# Side-chain requirements of a minibinder against a Rhodobacterales aldolase

The starting design is a 93-residue minibinder that rests two helices against 2,4-dihydroxyhept-2-ene-1,7-dioic acid aldolase from Rhodobacterales, or possibly a single domain of it. All structures and binding effects described here are computed and await experimental testing.

Target sequence: MTRITGTYETPNASRYLQQLCKHFGHKVEASFDETSGTIAFPAATATLAATSSALSVALDVQDPGQVARMREVIDSHLKRFAFREEFEGMAWQDA

Starting binder sequence: SEEAAYAAENEDIEKLLRELIKAVKAYIADLRSGPKTKSSVLFFKILLSLHRDHLKEMQRRMKAAKATPKVKRLAQEAKDLIAEQKAAIKAQE

Predicted starting complex, target first:
């Protein structure tokens, strides 16, 4: 189990958290409120948190070989939602 | 004006379609790079479903914005690549 954490400074963190959880929730189990959420991907669990200024996404990835794919999945979908902020990727850090 | 709104929307759709194309190409390359586990194949199937939904939303916006020939060509390219991703997933099974 490998844990990585991404952060993105934005005043719209709660909106993006809810958009991510709702979007993926069409295909996998997800739950959320205005400040927290979880998404159960097949080989990873995402835990999301939003403050007034930042979005964080923690990924617990079962297979270390899938860490790069999981980052890309989050970044590419968040890029759609944060399109007008010219989002280019979260600041990802290994645990 | 209405024409300016259409032009702005077509530009947004073009950018979003180019990002979708880029993502699908990357996943095809990943699928072709070697054998995948069962859980990885399941995840690629979920991503395929999401890519189809994304394309459907772009097609809805294209209709509403009177899509240009350029945007229509990009949507067709995305559609063809999504079909290619499906085939690459099936090859893993």
């Amino acid at each position: 189990m490998t844990r990585i954490t991404g952060t993105y400074e934005t005043p719209n963190a709660s909106r993006y958290l809810q958009q991510l959880c709702k979007h993926f929730g069409h295909k996998v189990e997800a739950s959320f409120d205005e400040t927290s959420g979880t998404i159960a991907f097949p080989a990873a669990t995402a835990t999301l948190a939003a403050t007034s200024s930042a979005l964080s996404v923690a990924l617990d990835v079962q297979d270390p070989g899938q860490v790069a794919r999981m980052r890309e999945v989050i970044d590419s979908h968040l890029k759609r939602f944060a399109f007008r902020e010219e989002f280019e990727g979260m600041a990802w850090q290994d645990a | 004006s209405e024409e300016a709104a259409y032009a702005a929307e077509n530009e947004d759709i073009e950018k979003l379609l180019r990002e979708l194309i880029k993502a699908v190409k990357a996943y095809i390359a990943d699928l072709r790079s070697g054998p995948k586990t069962k859980s990885s194949v399941l995840f690629f199937k979920i991503l395929l479903s999401l890519h189809r939904d994304h394309l459907k939303e772009m097609q809805r916006r294209m209709k509403a914005a009177k899509a240009t020939p350029k945007v229509k060509r990009l949507a067709q390219e995305a559609k063809d690549l999504i079909a290619e991703q499906k085939a690459a997933i099936k090859a893993q099974e």

On binder helix 1, D12, K15 and L16 gather around target F83, while D12, E19 and D30 form salt bridges with target R84, K79 and R69, respectively. Helix 2 lays L42, F43, I46, L47 and L50 across a largely nonpolar target surface that includes F24, V28, P42 and V73, and its S49 and D53 engage target K27. Each mutant is compared with the baseline, the best design up to that point.

## 1. L47T

The replacement L47T in helix 2 is predicted to weaken binding greatly. Binder L47 rests against target V73, whereas the mutant cannot be placed on the target with confidence. Threonine is shorter, more polar and less suited to a helix, and probably leaves this hydrophobic spot poorly covered.

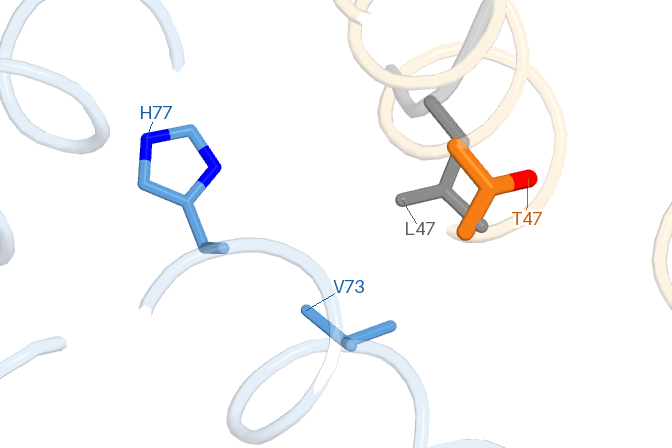
L47T beside target V73 and H77, with the old side chain gray, the new one orange and target residues blue. Only one of the repeated predictions is pictured each time, with dashes for its possible hydrogen bonds; some don't hold up in repeat predictions, and the text doesn't count them.

## 2. L50Q

With L50Q, predicted binding is much weaker. The leucine, on helix 2, fits against target H23, F24 and K27, and no reliable complex emerges with glutamine. Burying a polar amide against these side chains is likely to be costly.

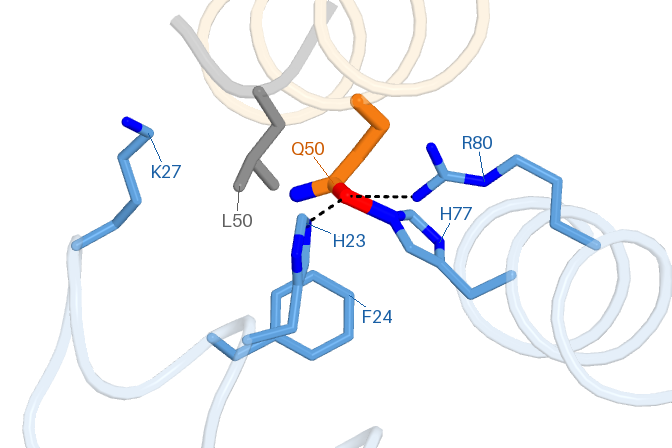
L50Q among target H23, F24, K27, H77 and R80.

## 3. H54F

H54F leaves predicted binding about the same. On helix 2, H54 lies against target R80 and hydrogen-bonds to it; phenylalanine keeps only the packing, and binder F43 loses contact with target R69. The hydrogen bond appears dispensable, but with no gain the baseline keeps histidine.

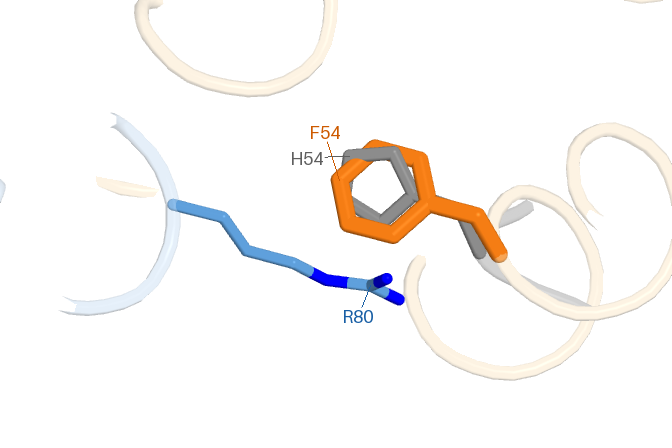
H54F next to target R80.

## 4. S40K

The S40K mutant is predicted to bind far more weakly. Serine at this helix 2 position hydrogen-bonds to target R69, while the lysine mutant has no dependable binding mode. Repulsion between two positive side chains is a plausible cause.

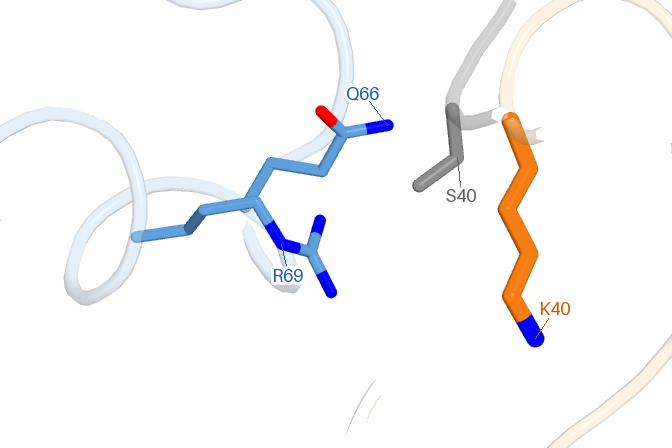
S40K with target Q66 and R69.

## 5. S39A

Little change in affinity is expected from S39A, which is not retained. Binder S39 in helix 2 only grazes target P42 and A43, and alanine still grazes P42, suggesting that the hydroxyl contributes little.

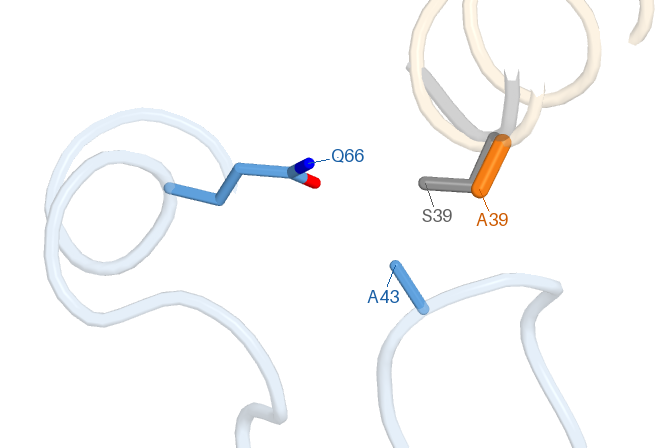
S39A near target A43 and Q66.

## 6. F43L

F43L is predicted to strengthen binding and enters the baseline. The helix 2 phenylalanine contacts target F41, P42, R69, M70 and V73, whereas leucine meets P42 and M70. Binder Y27 and D30 now pack against target R69, which loses its hydrogen bond to binder S40 but also escapes the nearby positive charge of binder K36. The smaller side chain may let the surrounding interface settle more favorably.

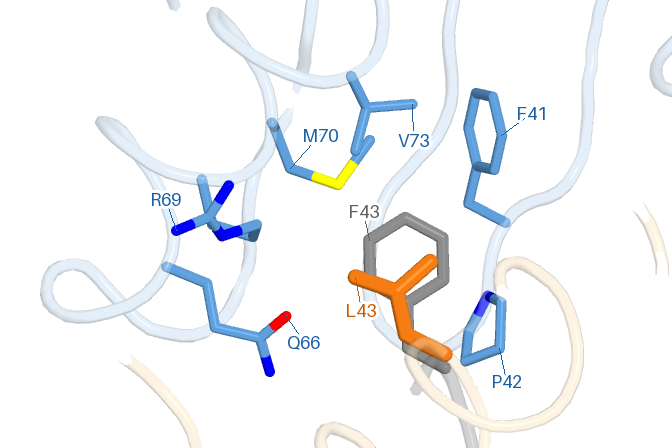
F43L amid target F41, P42, Q66, R69, M70 and V73.

## 7. L50H

L50H is expected to reduce affinity sharply. Leucine's packing against target H23, F24 and K27 gives way to an uncertain placement of the binder. As neither glutamine nor histidine serves here, the site seems to need a nonpolar side chain of leucine's shape.

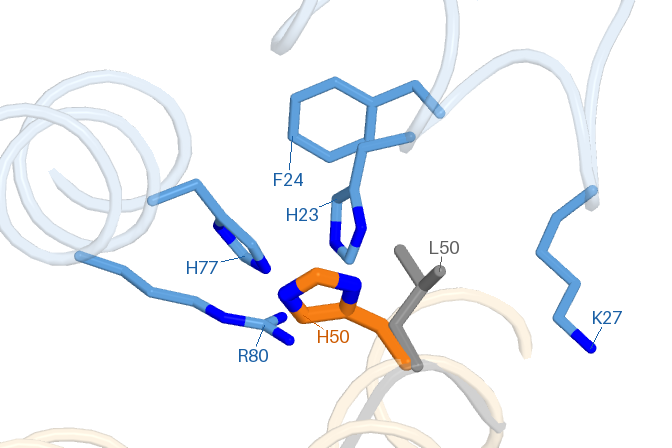
L50H, overlaid on the earlier design's pose, with target H23, F24, K27, H77 and R80.

## 8. S49K

Predicted binding is far weaker with S49K. Binder S49 on helix 2 both touches and hydrogen-bonds to target K27, and the mutant yields no trustworthy complex. A lysine here probably crowds and repels the target's lysine.

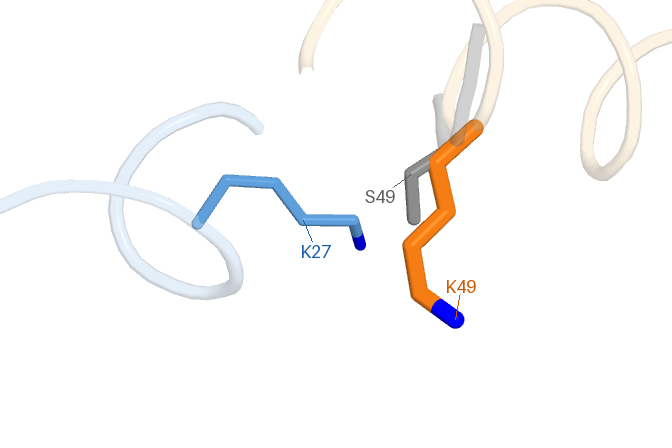
S49K facing target K27.

## 9. E19Q

The helix 1 replacement E19Q has essentially no effect on predicted binding and is set aside. Glutamine preserves the packing against target K79 but loses the salt bridge. That charge pair may be worth little overall, as is common when water competes for both partners.

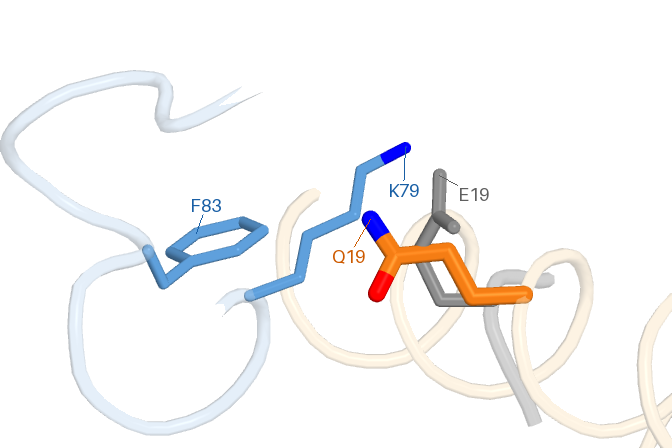
E19Q alongside target K79 and F83.

## 10. L16V

L16V is predicted to weaken binding. In the baseline, this helix 1 leucine reaches target R80 and F83, while valine makes no persistent target contact. It seems that hydrophobic character is insufficient without the length to span the gap.

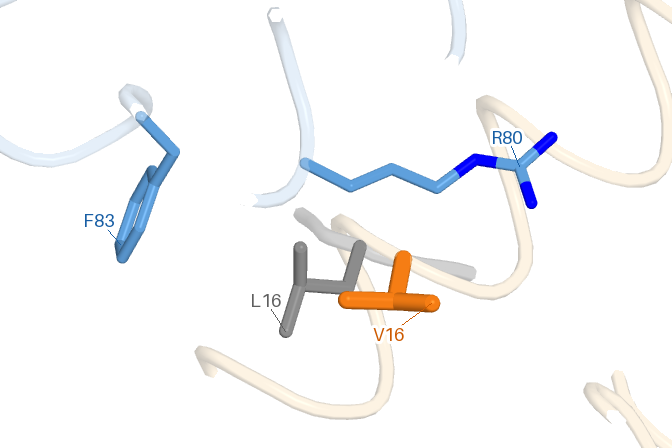
L16V opposite target R80 and F83.

## 11. E19I

The E19I mutant is predicted to bind much more tightly and becomes the baseline. Isoleucine gives up the salt bridge while still lying against target K79, and binder Y27 gains a hydrogen bond to target S76. Since glutamine removes the charge without benefit, the gain more likely reflects a nonpolar surface that suits the aliphatic stem of K79.

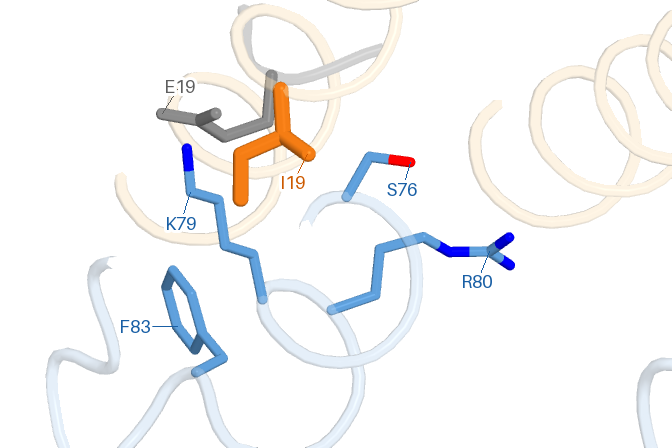
E19I with target S76, K79, R80 and F83.

## 12. S39R

Predicted binding is about unchanged by S39R, so serine stays. Arginine exchanges glancing contacts with target P42, A43 and Q66 for a hydrogen bond to target Q62. Together with the alanine mutant, this suggests a tolerant position at the rim.

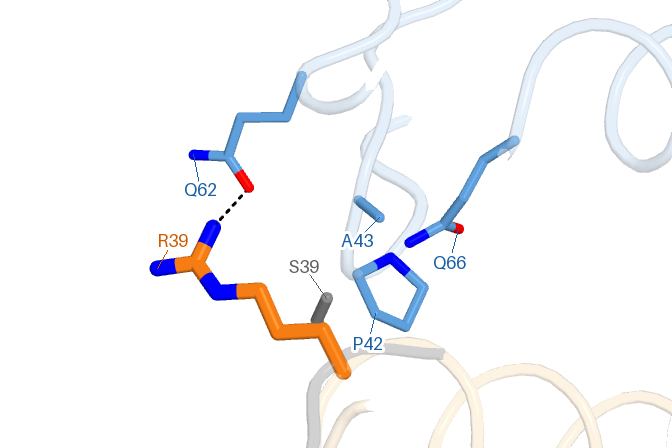
S39R near target P42, A43, Q62 and Q66.

## 13. T37S

T37S is expected to leave affinity much as it is and is not carried forward. In the binder loop before helix 2, either residue merely brushes target Q66, so the lost methyl group probably matters little.

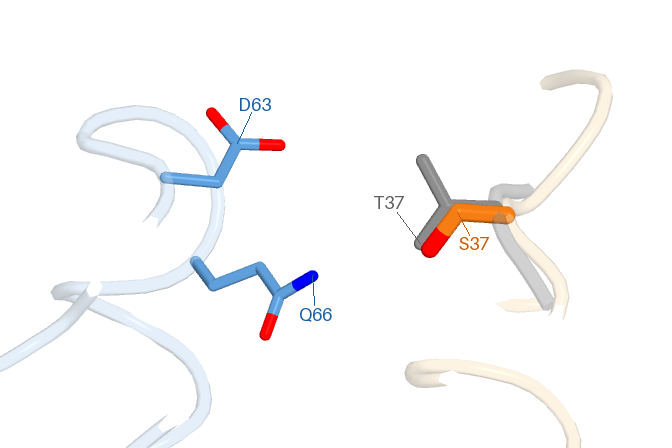
T37S close to target D63 and Q66.

## 14. H51E

H51E is expected to enhance affinity and joins the baseline. Neither residue at this helix 2 position holds a steady target contact, although binder A26 newly packs against target E72. The local contacts do not explain the gain.

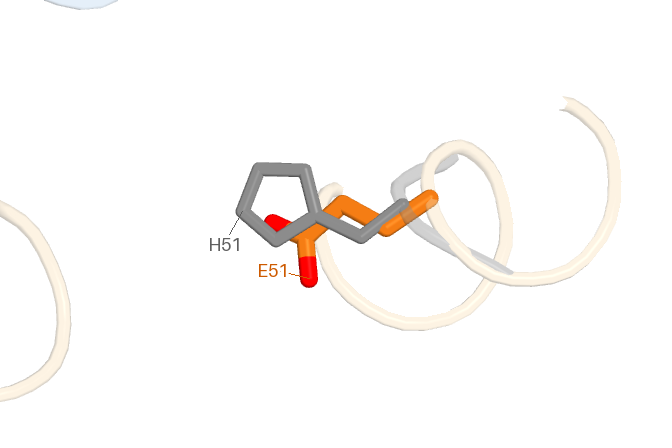
H51E, with no target residue near enough to be drawn.

## 15. S40Y

With S40Y, predicted binding stays roughly level, and the baseline keeps serine. Hydrogen bonds to target Q66 and R69 become packing contacts. Binder A26, Y27 and D30 gain interactions with R69 and binder K36 no longer lies near it, but A26 and Y27 lose target E72 and S76, respectively. These shifts may cancel. Tolerance of tyrosine suggests that charge, more than bulk, penalizes S40K, although the baselines differ.

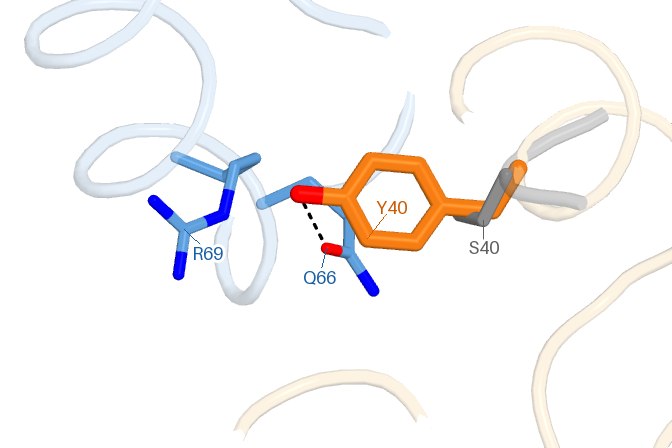
S40Y against target Q66 and R69.

## 16. L20Q

Predicted binding is stronger with L20Q, which is kept. The helix 1 leucine has no lasting target contact, and glutamine only skims target R80. However, binder E51 now forms a salt bridge with R80 as binder H54 ceases to pack there, and target H77 gains a hydrogen bond from binder Y27 and packing from binder L50. Glutamine may act indirectly, by giving R80 more polar surroundings.

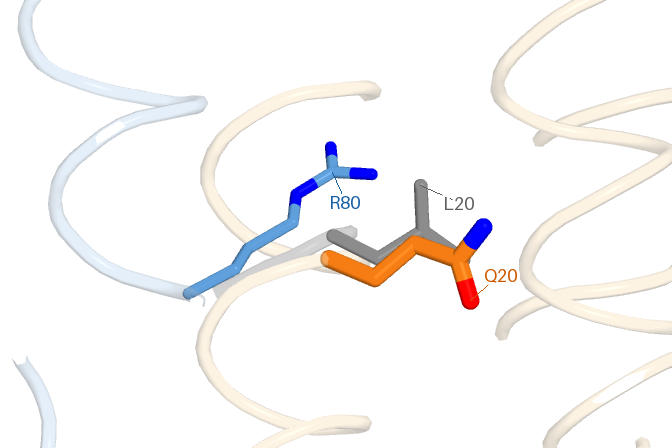
L20Q beside target R80.

## 17. A26S

A26S makes no appreciable difference to predicted binding and is not adopted. Serine touches target E72 from helix 1, where alanine in this baseline has no steady contact, but the addition appears too minor to matter.

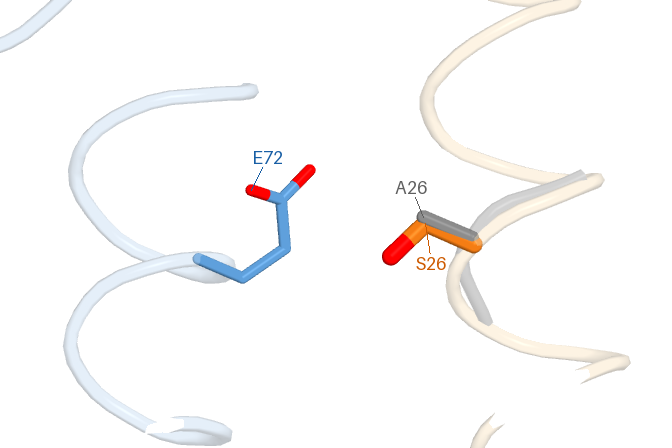
A26S next to target E72.

## The final design and what the target favors

The best design carries F43L/E19I/H51E/L20Q. It is predicted to bind far more tightly than the starting design, and its interface is modelled with confidence.

Final binder sequence: SEEAAYAAENEDIEKLLRIQIKAVKAYIADLRSGPKTKSSVLLFKILLSLERDHLKEMQRRMKAAKATPKVKRLAQEAKDLIAEQKAAIKAQE

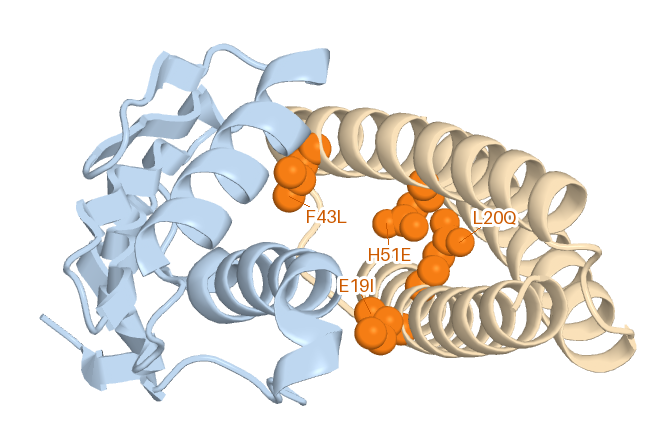
The final complex, with the target pale blue, the binder pale orange and the side chains that differ from the start as orange spheres.

The predictions favor an aliphatic core on binder helix 2, with L47 against target V73 and L50 against target H23, F24, K27 and H77. Leucine is preferred to phenylalanine at binder position 43, where it joins L42 and I46 around target P42. On helix 1, position 16 benefits from leucine's reach to target R80 and F83, and position 19 from nonpolar isoleucine against target K79.

Around this core, the favored design meets the target's positive residues with acidic or small polar side chains: binder S49 and D53 at K27, D30 at R69, D12 at R84, and E51, accompanied by Q20, at R80. Binder Y27 adds hydrogen bonds to target S76 and H77. The roles of D12, Y27, D30, L42, I46 and D53 rest on modelled contacts alone, since none is replaced. Binder positions 26, 37, 39 and 54 appear indifferent to the replacements tried. The predictions argue against polar residues at positions 47 and 50, a shorter side chain at 16, and lysine at 40 or 49, where it would face target R69 or K27.